The target here is an L-asparaginase N-terminal domain-containing protein from Bacillariophycidae, a group of diatoms, and the sequence shown may be only one domain of it. Asparaginases are best known for hydrolysing asparagine to aspartate.

Target sequence: MKFLFVQTGGTIDKDYPKITNGWGFEISEEPAFQRLLRDKCTHQQVPPSFEYEFMTVCRKDSTEINDFDRAELVRLVGDRLLQSEQQQQQQQQREIGNNDNHNKHANNLPFDGVVITHGTDTMAETARFLAEQHKHSHKVLPPILVTGAMLPERFSDSDASFNLGMAIAAVQLSPPGFVGICMHGLVLKHDEIDRDAVTGQFVRRLLHE

The site in question is built mostly from two loops. One runs from Y16 to F25 and includes P17, K18, I19, T20, G22 and W23; the other is the short stretch E153, R154, F155 and S156. L36, on a helix, sits close by. That gives a binder aromatic and greasy surface to cover, a few charges to pair with, and exposed backbone to hydrogen-bond to.

The binder is a 70-residue helical minibinder. The positions that matter below lie on helix 1 (residues 9 to 17), on helix 3 (50 to 67) and in the C-terminal tail (68 to 70).

Starting design: MSEEMKAEAEEIDEKIEEIAREWKRRGGHGVEELERKLEELFSKAKHPELRRMLQENLPFILDILIRLKL

This is the structural model for those sequences.
Amino acid sequence: MKFLFVQTGGTIDKDYPKITNGWGFEISEEPAFQRLLRDKCTHQQVPPSFEYEFMTVCRKDSTEINDFDRAELVRLVGDRLLQSEQQQQQQQQREIGNNDNHNKHANNLPFDGVVITHGTDTMAETARFLAEQHKHSHKVLPPILVTGAMLPERFSDSDASFNLGMAIAAVQLSPPGFVGICMHGLVLKHDEIDRDAVTGQFVRRLLHE
Amino acid sequence: MSEEMKAEAEEIDEKIEEIAREWKRRGGHGVEELERKLEELFSKAKHPELRRMLQENLPFILDILIRLKL
Repeated sequence: MKFLFVQTGGTIDKDYPKITNGWGFEISEEPAFQRLLRDKCTHQQVPPSFEYEFMTVCRKDSTEINDFDRAELVRLVGDRLLQSEQQQQQQQQREIGNNDNHNKHANNLPFDGVVITHGTDTMAETARFLAEQHKHSHKVLPPILVTGAMLPERFSDSDASFNLGMAIAAVQLSPPGFVGICMHGLVLKHDEIDRDAVTGQFVRRLLHE
Repeated sequence: MSEEMKAEAEEIDEKIEEIAREWKRRGGHGVEELERKLEELFSKAKHPELRRMLQENLPFILDILIRLKL
């Protein structure tokens, strides 16, 4: 089982303020999910049984993400998913003539899910954008979950590990073609996402109102 | 900020992290000890403008370090 983790930025990725950055919360070069996977998914130095790759599309607060960024996200993720399928098909054709196949799956496994880290303010817009672009695809893509955090992963009281753990579980349980968000105990399909007008908390949209 | 002041700021940033990691390693108890170590570090800053800025921001820095995973 193999996942693609994709960074776009947001509070989840912010580092602590430093003198040299004028006490600002800058987005660090190391993605929060890479730290979390290393620290939370390794038991007694034994790595998790799933494989993964990661990529960075951008390092922006969600309020800075525009439609050009979202189009780039769609393009780069789509290209990587297609490349993975093509590599698998080529390796399977070569292996028809070979009896030794113990290394055939190492780097060519297709992705079973995509997890995107994103700032919370416009996360729903990105999920809807991805879903709209998926309607125009000739292929059914693996499940895509967008997640993030209200506090930097670097903080001991961050919600980051909770949301990422949920997103990893949700991509395993979601059907191909699913696009949604995963935040604070909810898995919301792209057309189910709403926010409480007073608190700003993500809530499930009522389908028959 | 001059290049010399930037170099000192980088050195101080590293020492802040070292102090915070040691404090967390010992269980993160005794916020007053963490504050005292930072006060001592900041008082030794060579550039007066940097020293003042560090001393003025000590409560903010302390709050961040208490919450930080290291």

Everything here, poses and outcomes alike, is computed from predicted structures; nobody has measured binding. Each trial is compared with the reference, meaning the best design so far. The starting design has no reliable predicted pose, so its contacts can't be read residue by residue.

Trial 1 combines D13P on helix 1 with K69M in the tail. With both mutations in place, the target is predicted to be engaged worse than by the reference, which stays as it was. Neither the old pose nor the new one is dependable, so contacts can't explain this. One plausible inference is that proline disturbs helix 1, since it fits poorly inside a helix. K69M also swaps a positive charge for a neutral side chain, and the pair can't be separated.

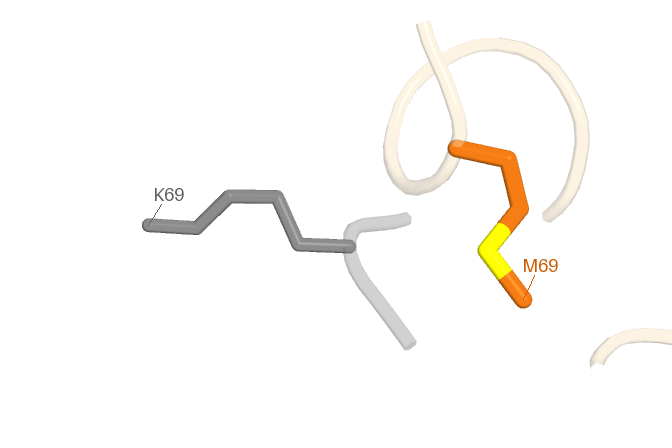
Close-up of K69M from trial 1, with the old side chain in gray, the new one in orange and target residues to be shown in blue, though none is close enough to be drawn. Each close-up shows one of several predicted models, with close polar atoms joined by dashes; the text follows the consensus of the predictions, so the two can differ.

Trial 2 combines D13W on helix 1 with F60L on helix 3. Benchmarked against the reference, the double variant ranks lower for predicted binding, so it isn't carried forward. D13W trades a small acid for a large, neutral aromatic, while F60L gives up an aromatic ring. Either change could hurt, but there is still no trustworthy pose to show which one does.

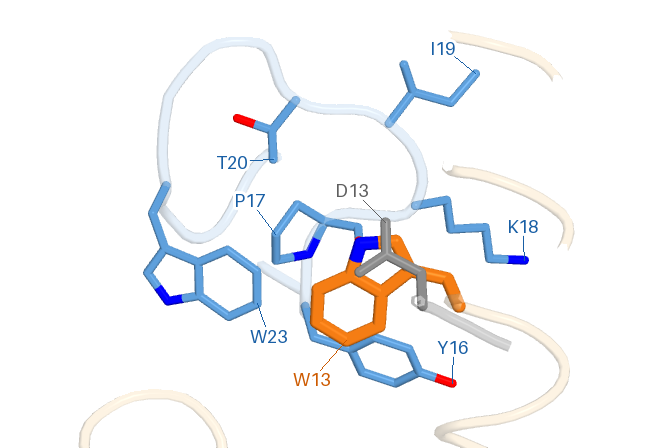
Close-up of D13W from trial 2, with target residues Y16, P17, K18, I19, T20 and W23 drawn.

Trial 3 combines R67N, at the end of helix 3, with K69E in the tail. Scoring the pair suggests poorer binding to the target, and the reference stands. K69E reverses a charge, which may be unwelcome if the tail lies near the acidic E153 of the target. That is only a guess, because the contacts are unresolved and R67N changes at the same time.

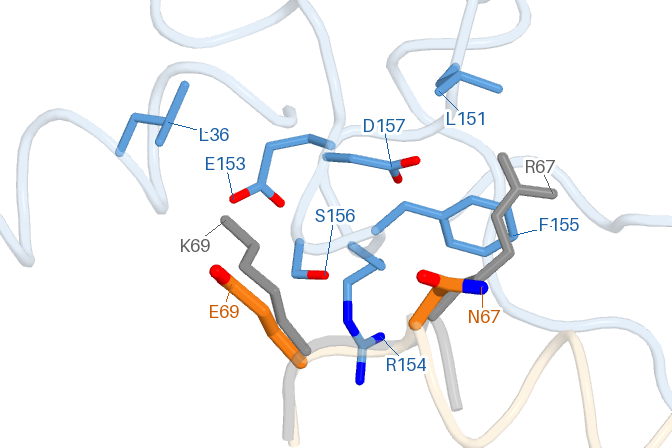
Close-up of K69E and R67N from trial 3, with target residues including E153, R154, F155, S156 and D157 drawn.

Trial 4 combines E10D on helix 1 with F60W on helix 3. Together they probably make little difference to binding, and the reference is kept. Both mutations are conservative: E10D keeps the negative charge, and F60W keeps an aromatic side chain. That similarity may be why the prediction hardly moves, although no reliable contacts exist to confirm it.

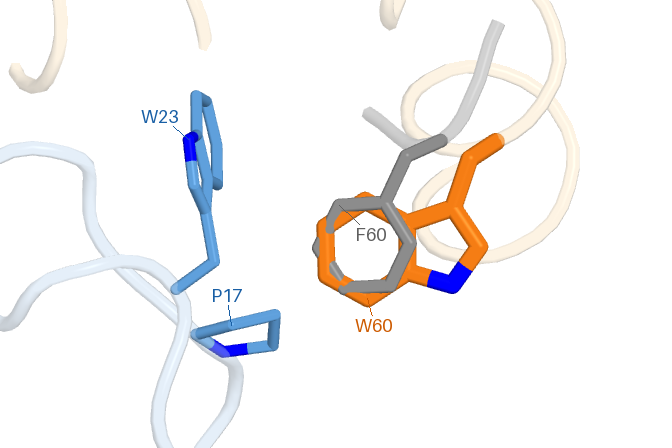
Close-up of F60W from trial 4, with target residues P17 and W23 drawn.

Trial 5 combines I64L on helix 3 with L68E in the tail. The binder bearing both is predicted to engage the target less tightly than the reference does, so neither is carried forward. I64L is a mild swap between greasy side chains of equal size. L68E is more drastic, putting a charge where a hydrophobic residue was, and that may suit a greasy surface badly. The trial doesn't isolate it, and the pose remains unresolved.

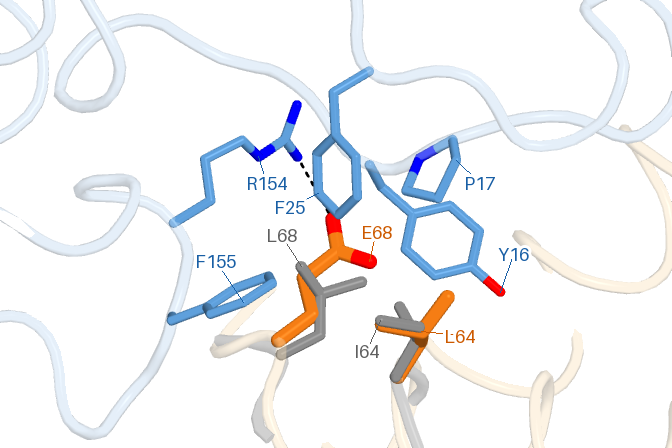
Close-up of L68E and I64L from trial 5, with target residues Y16, P17, F25, R154 and F155 drawn.

Trial 6 is a single mutation, E17L, on helix 1. With E17L in place, the target is predicted to be engaged better than by the reference, so this variant becomes the new reference. E17 had no readable contact before; L17 now makes slight contact with the target's Y16. Replacing a charge with a greasy side chain probably suits that aromatic neighbour better, though so light a touch is thin evidence for the whole gain.

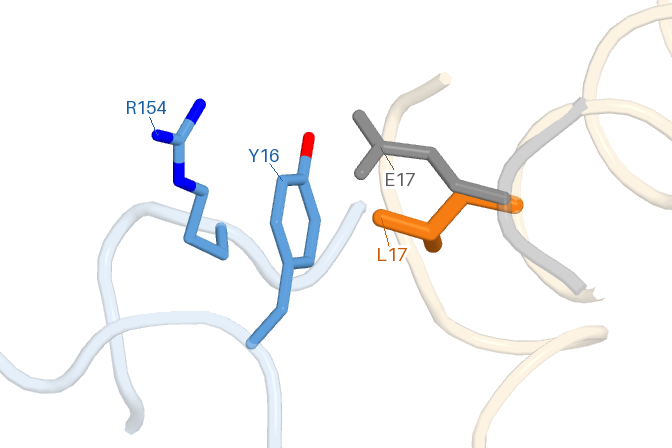
Close-up of E17L from trial 6, with target residues Y16 and R154 drawn.

Trial 7 combines N57V on helix 3 with K69L in the tail. Benchmarked against the reference, the pair ranks far lower for predicted binding and is dropped. N57 has no steady contact with the target. K69 is busy: its side chain forms a salt bridge with E153 and hydrogen-bonds to that residue's backbone, while its own backbone hydrogen-bonds to Y16 and R154. It also lies against E153 through S156. Leucine can't replace the charge, which probably matters, but N57V changed too.

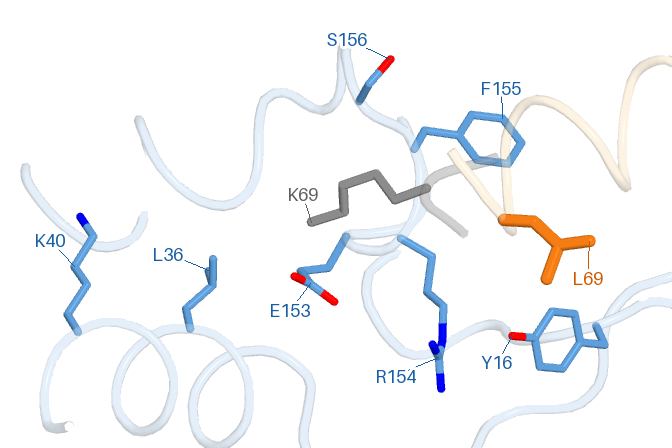
Close-up of K69L from trial 7, with target residues Y16, L36, K40, E153, R154, F155 and S156 drawn.

Trial 8 is K69L alone. Scoring it suggests far poorer binding to the target, and the reference stays. This isolates the tail mutation: K69L is enough to cause a large predicted loss without any help from N57V. The lysine's contacts are those just described, and the variant has no dependable pose. The likeliest reason is the lost positive charge opposite E153.

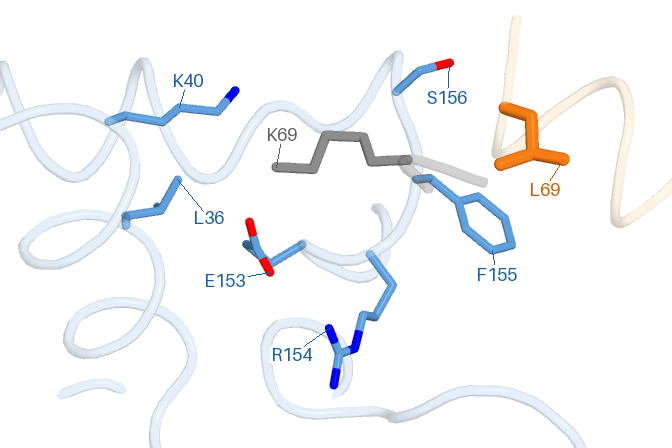
Close-up of K69L from trial 8, laid onto the earlier design's pose, with target residues L36, K40, E153, R154, F155 and S156 drawn.

Trial 9 combines D13E on helix 1 with K69L. The pair probably impairs binding severely, and it isn't carried forward. In the reference, D13 lies against K18 and I19 of the target, and its side chain hydrogen-bonds to the backbone of I19. Glutamate keeps the acid, but the K69L loss already seen on its own is large enough to account for the result, so this trial says little about D13E.

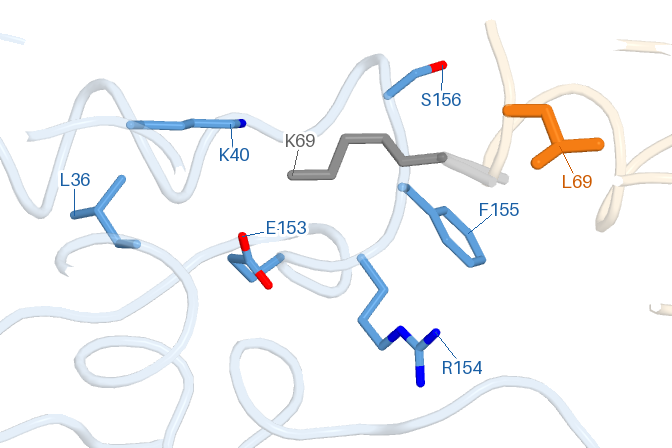
Close-up of K69L from trial 9, with target residues L36, K40, E153, R154, F155 and S156 drawn.

Trial 10 is D13G, alone. The binder bearing it is predicted to engage the target far less tightly than the reference does, so D13 stays. Glycine has no side chain to hydrogen-bond to the I19 backbone or to cover K18 and I19. Losing that acidic side chain probably explains the drop, though the variant's own pose is too uncertain to inspect.

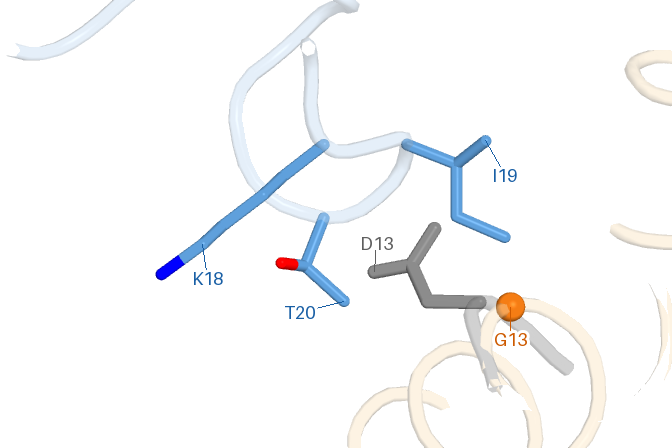
Close-up of D13G from trial 10, with target residues K18, I19 and T20 drawn.

Trial 11 is D13M, again alone. With D13M in place, the target is predicted to be engaged worse than by the reference, which is unchanged. Methionine restores bulk at the position but not the charge or the hydrogen bond to I19. That suggests size alone isn't what this spot needs, next to a lysine and an exposed stretch of backbone.

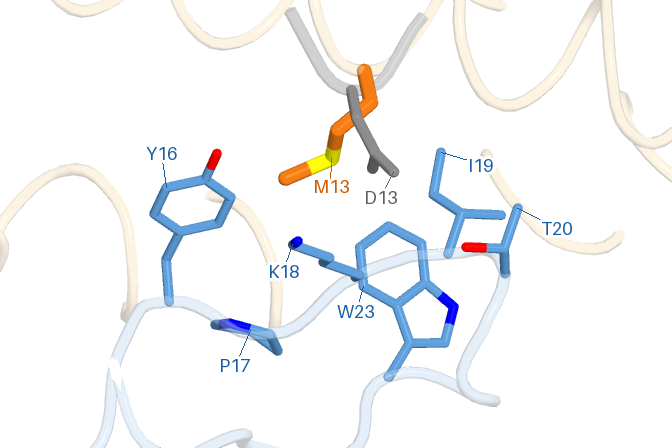
Close-up of D13M from trial 11, with target residues Y16, P17, K18, I19, T20 and W23 drawn.

Trial 12 combines D13E with L17Y, both on helix 1. Benchmarked against the reference, the pair ranks far higher for predicted binding and becomes the new reference. E13 keeps D13's contacts with K18 and I19 and adds a salt bridge with K18. L17 only grazed Y16, whereas Y17 lies against Y16 and W23, and its side chain hydrogen-bonds to the backbone of P17. Elsewhere, I16 now meets I19 and W23, and L65 meets W23. Tyrosine offers both an aromatic ring and a polar group, which probably suits this loop, but the gain belongs to the pair.

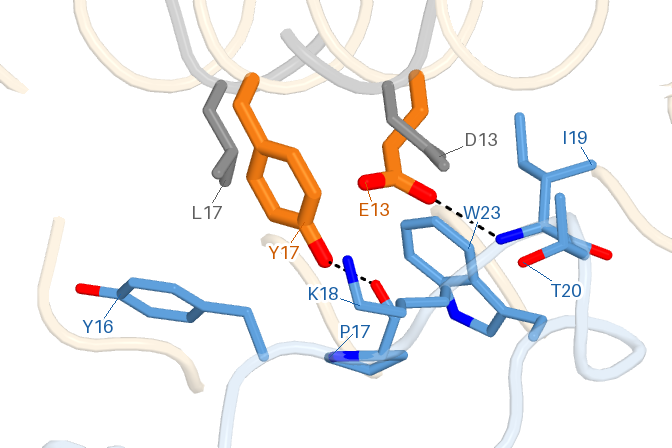
Close-up of D13E and L17Y from trial 12, with target residues Y16, P17, K18, I19, T20 and W23 drawn.

Trial 13 is L70V, at the very end of the tail. Scoring it suggests poorer binding to the target, so L70 is retained. L70 rests against Y16, while V70 makes only marginal contact with it. Valine is the smaller side chain, so it probably covers less of the tyrosine.

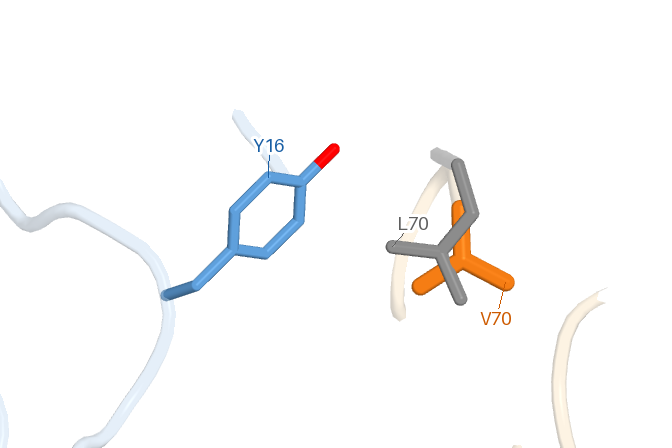
Close-up of L70V from trial 13, with target residue Y16 drawn.

Trial 14 combines A9K on helix 1 with R67M on helix 3. Together they probably improve binding, and the pair is carried forward as the new reference. K9 keeps A9's contact with I19 and adds a side-chain hydrogen bond to the backbone of T20. M67 keeps its place against F155 and one backbone hydrogen bond with S156, but gives up R67's salt bridge with D157 and a second backbone hydrogen bond to S156. Around them, M53 gains G22, and L68 gains P17 and a backbone hydrogen bond to S156. E13 loses its salt bridge with K18, I16 loses I19, and L65 loses W23. With gains and losses this mixed, K9's longer, polar side chain is a reasonable partial explanation, no more.

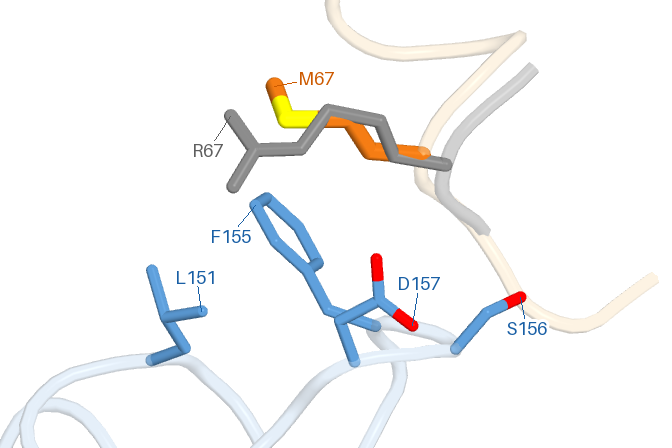
Close-up of R67M from trial 14, with target residues L151, F155, S156 and D157 drawn.

Trial 15 combines L50M and L54V, both on helix 3. The binder bearing them is predicted to engage the target far less tightly than the reference does, so both leucines stay. M50 actually sits more fully against I19 than L50 did, and V54 still touches I19 as L54 does. The one listed loss is M53's contact with G22. Those contacts don't explain so large a drop.

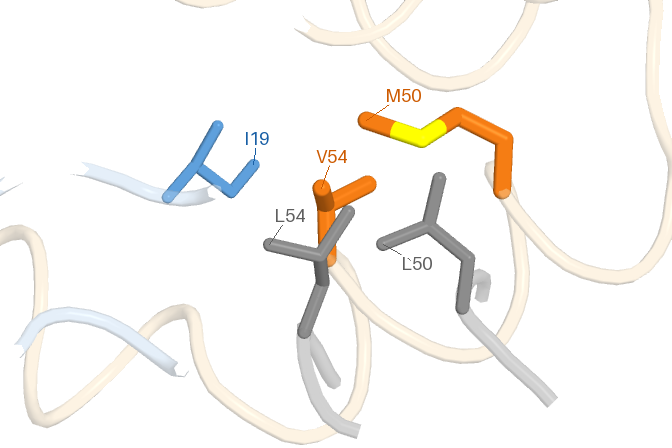
Close-up of L54V and L50M from trial 15, with target residue I19 drawn.

The best design overall is therefore the one from trial 14, carrying A9K, D13E, E17Y and R67M relative to the start. It is predicted to bind far better than the starting design, with a confident modelled interface.

Final design: MSEEMKAEKEEIEEKIYEIAREWKRRGGHGVEELERKLEELFSKAKHPELRRMLQENLPFILDILIMLKL

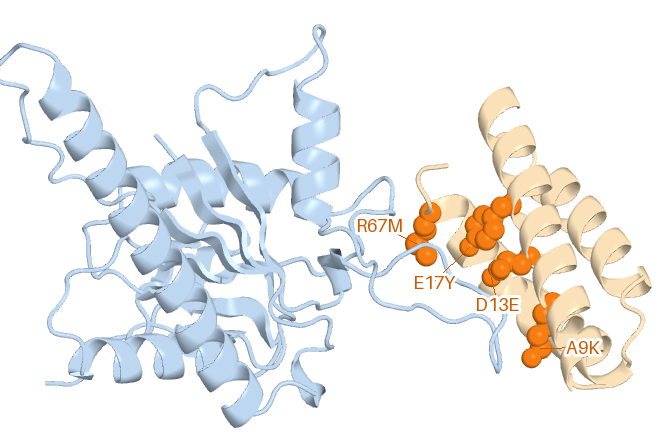
The whole final complex, with the target in pale blue, the binder in pale orange and the side chains that differ from the start as orange spheres.

So what does this target want, as far as the predictions go? They favor an acid at position 13, facing K18 and the I19 backbone. Glycine and methionine each lose ground there alone; tryptophan and proline also do, though with partners. Glutamate appears in the best design, but its advantage over aspartate was never isolated.

At 17, they favor dropping the original acid for something that can cover Y16 and W23. Leucine helps by itself, and tyrosine looks better still, with the caveat that it arrived with D13E.

At 69, keep the lysine, which pairs with E153. Leucine is strongly disfavored even alone, and the methionine and glutamate results agree, though other mutations came with them. At 70, leucine is preferred over the smaller valine against Y16.

The rest is softer. Helix 3 supplies greasy cover: F60, I61 and I64 on W23, with I64 also reaching P17, F25 and F155. An aromatic at 60 looks sensible, and a charge at 68 looks risky, but neither was tested alone. Lysine at 9 and methionine at 67 are favored only as a pair, and L50 and L54 are best left alone together, for reasons the contacts don't reveal.